The target was an aspartyl protease from Chloroflexota.

Target sequence: MGATYADLSLSGSSASDTLRCLVDTGATFTKIPMALGQRLGLEIVRQVEVELADGRVTVRPLALANAEMEGVRSPILVTLAEEAGVPLIGVTTLETLGFKVDPVAERLEPRTAIEY

Starting minibinder sequence: SEREEARRELFRIIREARAAAERGDRERVLELRDEFERALGRAEALDEGERQDLPFVFRAILENLLAAVRQ

The two are predicted to dock like this:
């Protein structure tokens, strides 16, 4: 039983790219690498506090991107992270695009997964 | 709970605005922006972080949807 992944296409002023992201309903915001946000030319519009798994709070830029997932398009906001790690799709993005994750019925759900 | 209902209402409005923008219905997106502000005023059950960050995120999404249909 593994984690749930989905492909998220993101575009900015400079480029577009598609990322394989971990779906993380425990995360408020979608997270991508800072270097990717810079390469895509995403506009940073705010700084937000995020709580890490170890309880520490850090501040990350929040940037505007045009997203597409499974044919559904919307502007979204993503946090930009300097540390290495897998990109995450957060709950705000899922809800904006109109997708739900049902841990019991509708998707293959990790029952012993890297979730928190 | 009141918090879950408040979040659900805000997310519904955003989903409807995205769908309206996709079909080119600018007037509906404007109506939904006004509805969002009223729903936000009723969402006292949201915690402090949500009251600061989610409104900003959703306003930014709504304004970008409006820009996409202004043509």
């Amino acid at each position: 039983m593994g984690a749930t992944y989905a492909d998220l296409s993101l575009s900015g002023s400079s480029a577009s790219d598609t990322l394989r992201c971990l779906v993380d309903t425990g995360a408020t915001f979608t997270k991508i690498p800072m270097a990717l946000g810079q390469r895509l030319g995403l506009e940073i519009v705010r700084q937000v506090e995020v709580e890490l798994a170890d309880g520490r709070v850090t501040v990350r830029p929040l940037a505007l991107a045009n997203a597409e997932m499974e044919g559904v398009r919307s502007p979204i906001l993503v946090t930009l992270a300097e540390e290495a790690g897998v990109p995450l799709i957060g709950v705000t993005t899922l809800e904006t695009l109109g997708f739900k994750v049902d841990p019991v019925a509708e998707r293959l759900e990790p029952r012993t997964a890297i979730e928190y | 709970s009141e918090r879950e209902e408040a979040r659900r209402e805000l997310f519904r409005i955003i989903r409807e605005a995205r769908a309206a923008a996709e079909r080119g219905d600018r007037e509906r997106v404007l109506e939904l922006r006004d509805e969002f502000e009223r729903a936000l005023g009723r969402a006292e059950a949201l915690d402090e972080g949500e009251r600061q960050d989610l409104p900003f995120v959703f306003r930014a999404i709504l304004e970008n949807l409006l820009a996409a249909v202004r043509q």

All structures and binding outcomes here were predicted by computation, and none came from an experiment.

Design 1 made V57I/I61E in helix 3 of the starting binder, the first incumbent. V57 had rested against target F29 and L77, and I61 against target P75 and I76. The predicted outcome, relative to the incumbent, was a large loss. No reliable bound arrangement emerged. A charge on a hydrophobic patch was the likely cause, although the two changes were not separated.

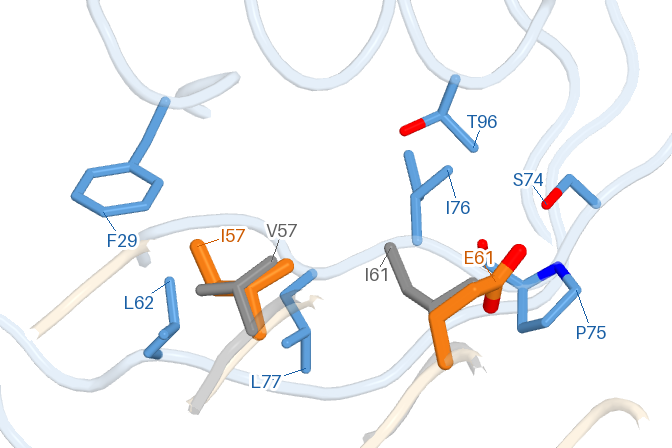
V57I/I61E laid onto the incumbent's pose near target F29, P75, I76 and L77, with old side chains gray, new ones orange and target residues blue. The close-ups each come from a single predicted structure, whose polar contacts are dashed; the text goes by what most predictions agree on, which may be fewer bonds.

Design 2 tried F11L/I61E. F11, in helix 1, had contacted T92 and E95 on a target helix, while I61 had met target P75 and I76. There was reason to expect much weaker binding. Again the binder could not be placed with confidence. The shared I61E was the main suspect, since burying a carboxylate without a partner is costly.

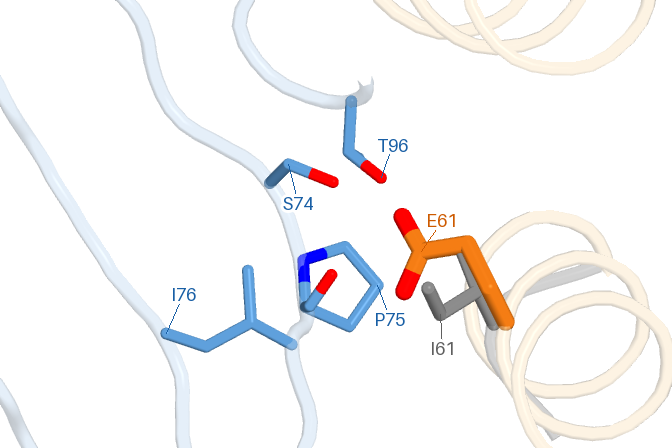
I61E laid onto the incumbent's pose beside target S74, P75, I76 and T96.

Design 3 made F56Q in helix 3, replacing a ring that lay against target V45 and R46. The variant was predicted to bind far less strongly than the incumbent. This change alone left no dependable pose, suggesting that a polar amide could not replace the nonpolar cover over that target strand.

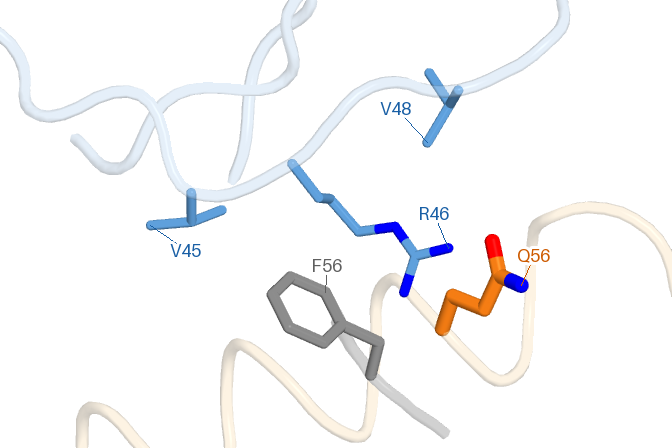
F56Q beside target V45, R46 and V48.

Design 4 made N64L in helix 3, where the asparagine had touched target L64 and P75. The change decreased the binder's predicted affinity. Leucine kept both neighbours, but binder R18 lost its hydrogen bond to the target R73 backbone, binder D53 its salt bridge to target R46, and binder I61 its contact with target I76. The bulkier side chain may have nudged the helices out of place.

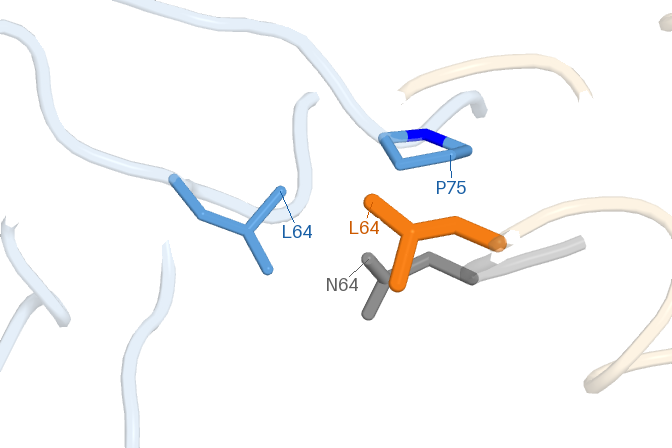
Binder N64L against target L64 and P75.

Design 5 tried F11R/Q52A. F11 had lain against target T92 and E95, and the backbone of loop residue Q52 had hydrogen-bonded to target R46. Against the incumbent, the computed result was a large loss. R11 formed a salt bridge with target E95 but sat near the positive target R111, and A52 made no lasting contact. The pose shifted, separating binder I14 from target T96 and binder R15 from target E95. The new arginine may have competed with R15.

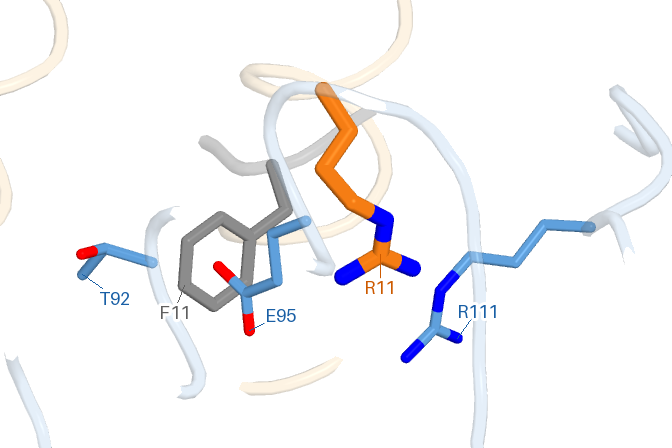
F11R among target T92, E95 and R111.

Design 6 made E16A, at a helix 1 position with no persistent target contact. There was reason to expect stronger binding, and this design became the incumbent. Alanine made no steady contact either, but neighbouring R15 gained a hydrogen bond to the target E95 backbone while leaving target G98. The benefit seemed indirect, perhaps from removing a charge or from alanine's preference for helices.

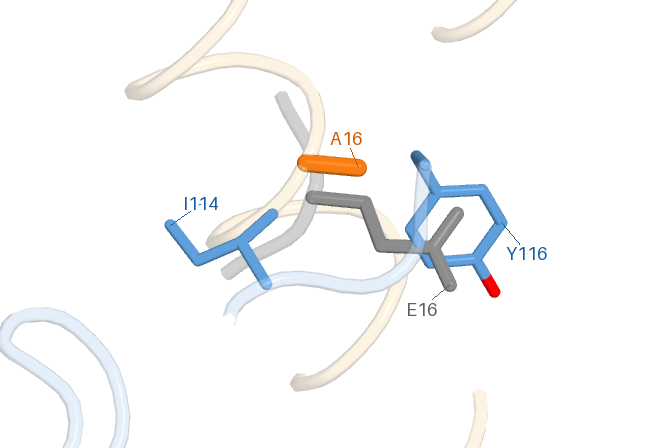
E16A near target I114 and Y116.

Design 7 tried A16I/L54A. A16 had no regular partner, and L54 in helix 3 had grazed target T28, F29 and T92. The variant was modelled as binding far less strongly than the incumbent. I16 reached target I114, while A54 held no contact. Helix 3 gained packing elsewhere, but binder F11 lost target T92 and binder R15 lost target T96. Either change could have unsettled helix 1.

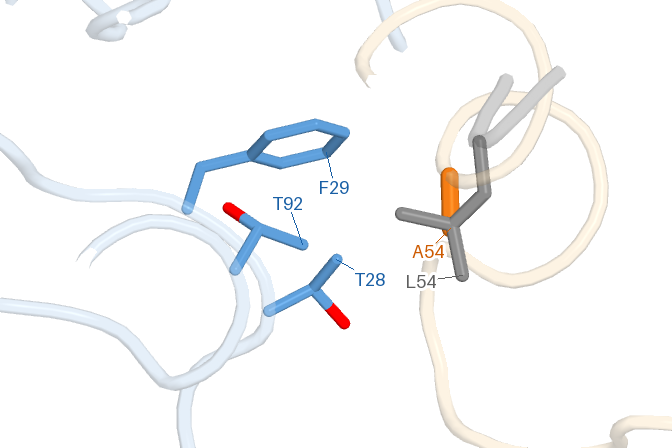
L54A near target T28, F29 and T92.

Design 8 tried E35V/D53E. E35 in helix 2 had no stable contact, whereas D53 in helix 3 had formed a salt bridge with target R46 and touched target V48. The pair lowered the computed affinity. V35 met target Y116 and helix 1 picked up contacts, but E53 lay against target F29 without the salt bridge. The longer acid probably fitted poorly despite its unchanged charge, though its effect was not isolated.

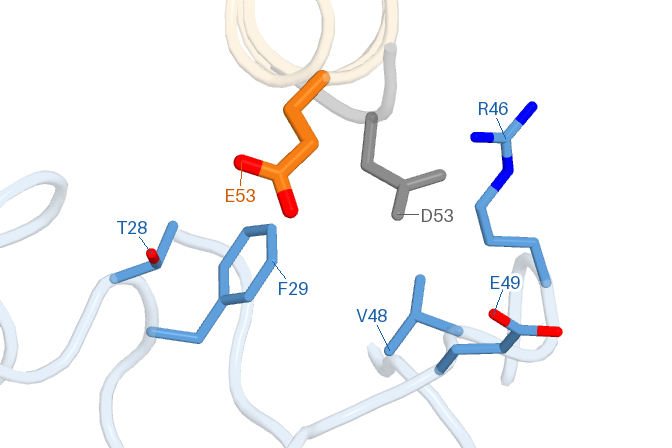
D53E near target F29, R46 and V48.

Design 9 made F11L/A19L in helix 1. F11 had contacted target T92 and E95, and A19 had no consistent partner. The predicted outcome was a wash, so the incumbent stayed. L11 kept only target E95, and L19 found nothing. Binder F58 gained packing against target T92, while binder R15 lost its salt bridge and R18 its hydrogen bond. The apparent tolerance of F11L strengthened the case against I61E in design 2.

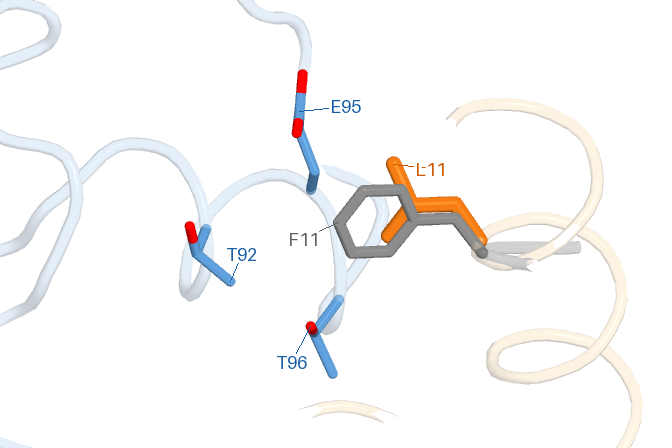
F11L beside target T92, E95 and T96.

Design 10 made F58W/A60E in helix 3, where F58 had brushed target T92 and A60 target L77. Binding was expected to be much weaker than the incumbent's. W58 only skimmed target T96, and E60 pressed against target L77. Binder F11 lost target T92, and binder R18 its bond to target R73. An acid against leucine and an oversized ring were both plausible causes.

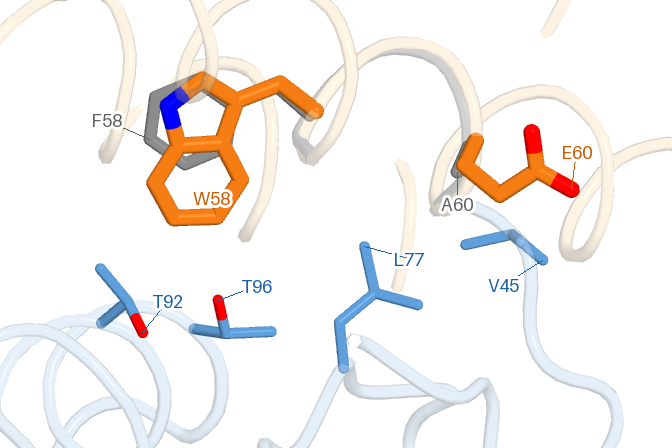
F58W/A60E with target V45, L77, T92 and T96.

Design 11 tried A60Y/I61L. A60 had made marginal contact with target L77, and I61 had rested on target P75. The variant bound less strongly than the incumbent in the prediction. Y60 spread over target V45, L64 and L77, and L61 touched target P75 and I76, while binder R18 lost its packing against target R73. The contacts did not readily explain the loss.

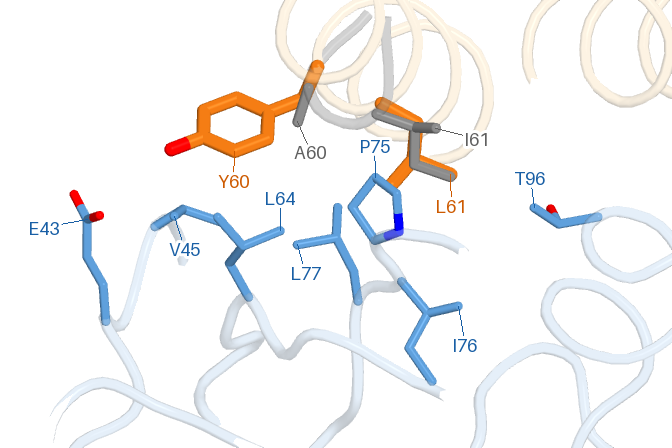
A60Y/I61L with target V45, L64, P75, I76 and L77.

Design 12 tried F58Q/N64A. F58 had only just reached target T92, and N64 had lain against target L64 and P75. The changes increased predicted affinity, and both joined E16A in the incumbent. Q58 had no lasting contact, while A64 kept both neighbours. Together with N64L, this suggested that position 64 suited a small side chain, but F58Q could equally have supplied the gain.

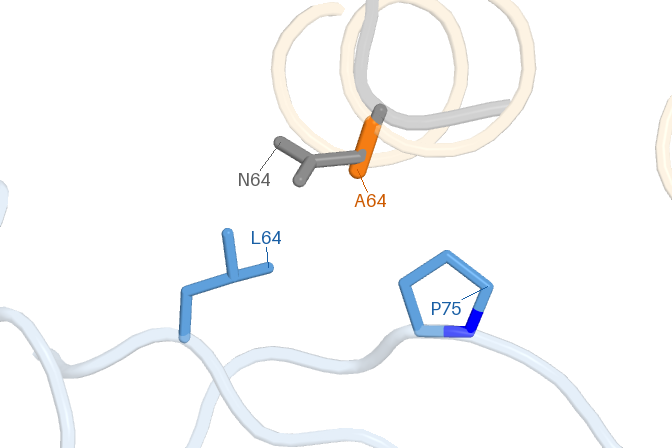
Binder N64A against target L64 and P75.

Design 13 made I14V/R15K in helix 1. I14 had grazed target T96. R15 had held target E95 through a salt bridge and a backbone hydrogen bond, touched target T96 and sat near the like-charged target R111. The computed outcome was a large loss against the incumbent. V14 still grazed T96, but K15 left E95 for target G98 and a hydrogen bond to target T112. Lysine probably could not reproduce arginine's double grip, although I14V may also have contributed.

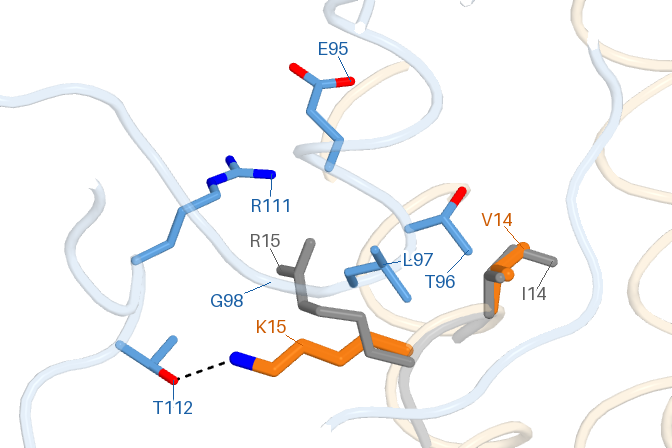
I14V/R15K near target E95, T96, G98, R111 and T112.

Design 14 made F56L, exchanging the ring that covered target V45 and R46. There was reason to expect weaker binding. Leucine kept R46 but lost V45, and binder L54 gained target T92. The setback was milder than with glutamine in the starting binder, suggesting that both nonpolar character and the ring's reach mattered.

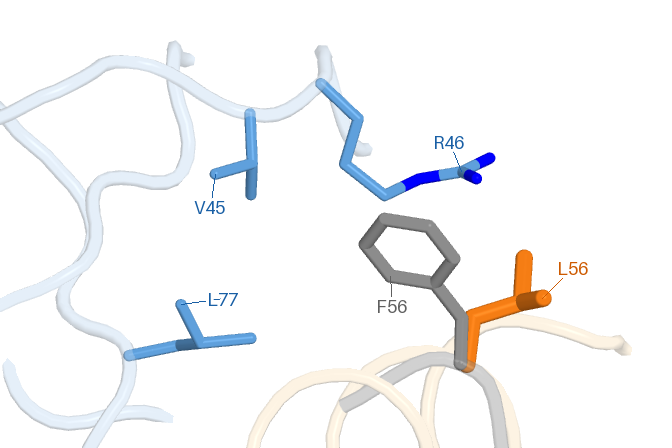
F56L near target V45, R46 and L77.

Design 15 tried R15Q/D53V, replacing the binder's salt-bridge partners for target E95 and R46, respectively. The variant was predicted to bind less strongly than the incumbent. Q15 kept the hydrogen bond to the E95 backbone and touched target G98, while V53 lay against target F29 and V48. Neutral contacts apparently did not make up for the charge pairs, though the cost of each change was unknown.

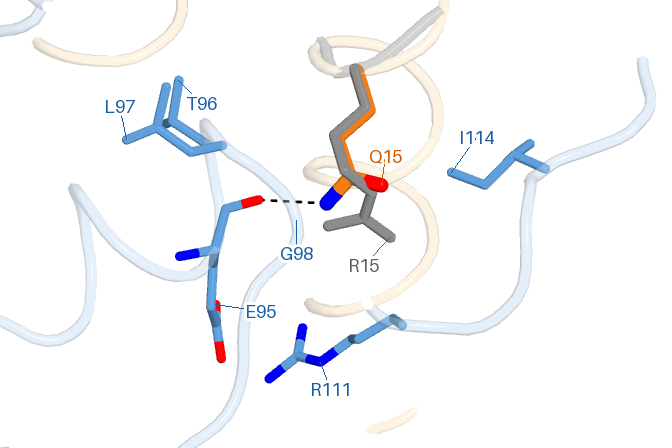
R15Q near target E95, T96, G98 and R111.

Design 16 made A19H/L62F, in helices 1 and 3, where neither residue had a steady target contact. The pair raised the modelled affinity and was carried into the incumbent. H19 settled against target Y116, and F62 remained without a partner. Binder R18 left target R73, packed against target L97 and hydrogen-bonded to the backbones of target T96 and L97, while binder I61 lost target P75. The ring contact and the repositioned arginine were plausible reasons, but F62 might have helped from within the binder.

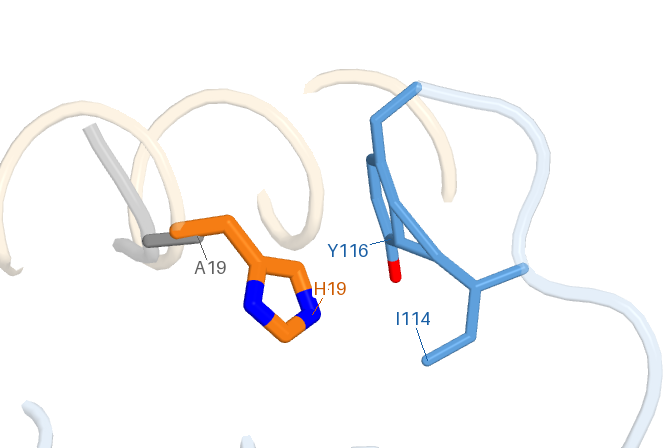
A19H beside target I114 and Y116.

Design 17 tried I14V/R26E. I14 had lightly touched target T96, and R26 in helix 2 had no persistent contact. Compared with the incumbent, the predicted result was a large loss. Neither position changed its contacts, and binder R15 and I61 even gained packing, so the interface offered no clear explanation. I14V had now appeared in two large losses, but the charge reversal could also have been responsible.

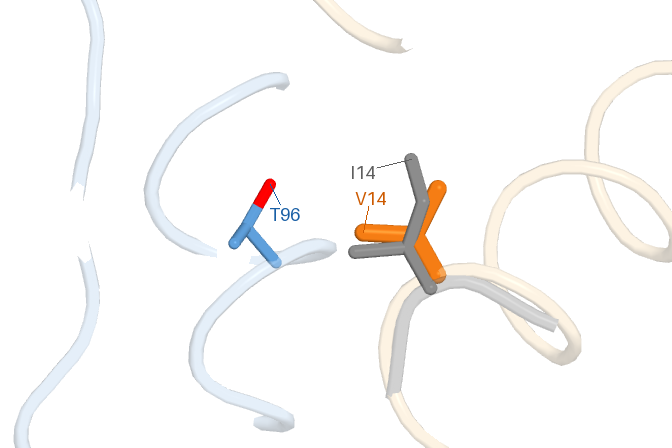
I14V beside target T96.

Design 18 made E50Q/R59K, in a loop and helix 3, at positions with no regular target partner. Binding was expected to be neither stronger nor weaker, and the incumbent was retained. Neither new residue engaged the target, which probably explained why these mild changes were tolerated.

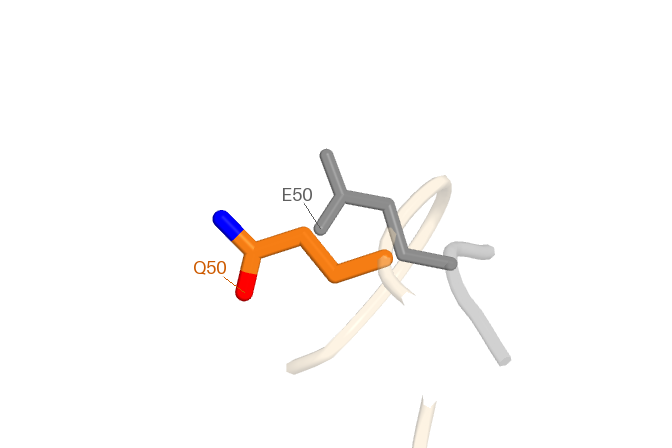
E50Q, with no target residue close enough to be drawn.

The best design overall was design 16, which carried E16A/A19H/F58Q/L62F/N64A and was predicted to bind far better than the starting binder, with a confidently modelled interface.

Final sequence: SEREEARRELFRIIRAARHAAERGDRERVLELRDEFERALGRAEALDEGERQDLPFVQRAIFEALLAAVRQ

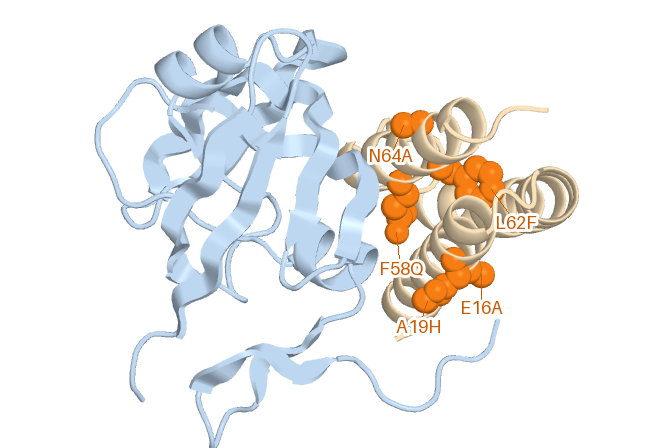
The whole final complex, with the target pale blue, the binder pale orange and the side chains that differ from the start as orange spheres.

The predictions favored a binder whose helix 3 presented a nonpolar face to the target's strands. That meant an aromatic F56 over target V45 and R46, V57 against target F29 and L77, and aliphatic I61 and L65 at target I76 and P75. A small residue seemed to suit position 64, and the short acid D53 paired with target R46. On helix 1, they favored a hydrophobic residue at 11 beside target T92 and E95, arginine at 15 to grip E95, and alanine at 16. In the final model, binder R7 also paired with target E95, binder R18 bonded to the backbone of target T96 and L97, and binder A16 and H19 met target Y116.

The predictions disfavored a polar or smaller residue at binder position 56 and leucine at 64. On the less certain evidence of paired changes, they also disfavored acids at 60 or 61, arginine at 11, valine at 14, and even conservative replacements of R15 or D53. Extra contacts alone did not ensure better predicted binding, particularly when existing salt bridges or packing were given up in exchange.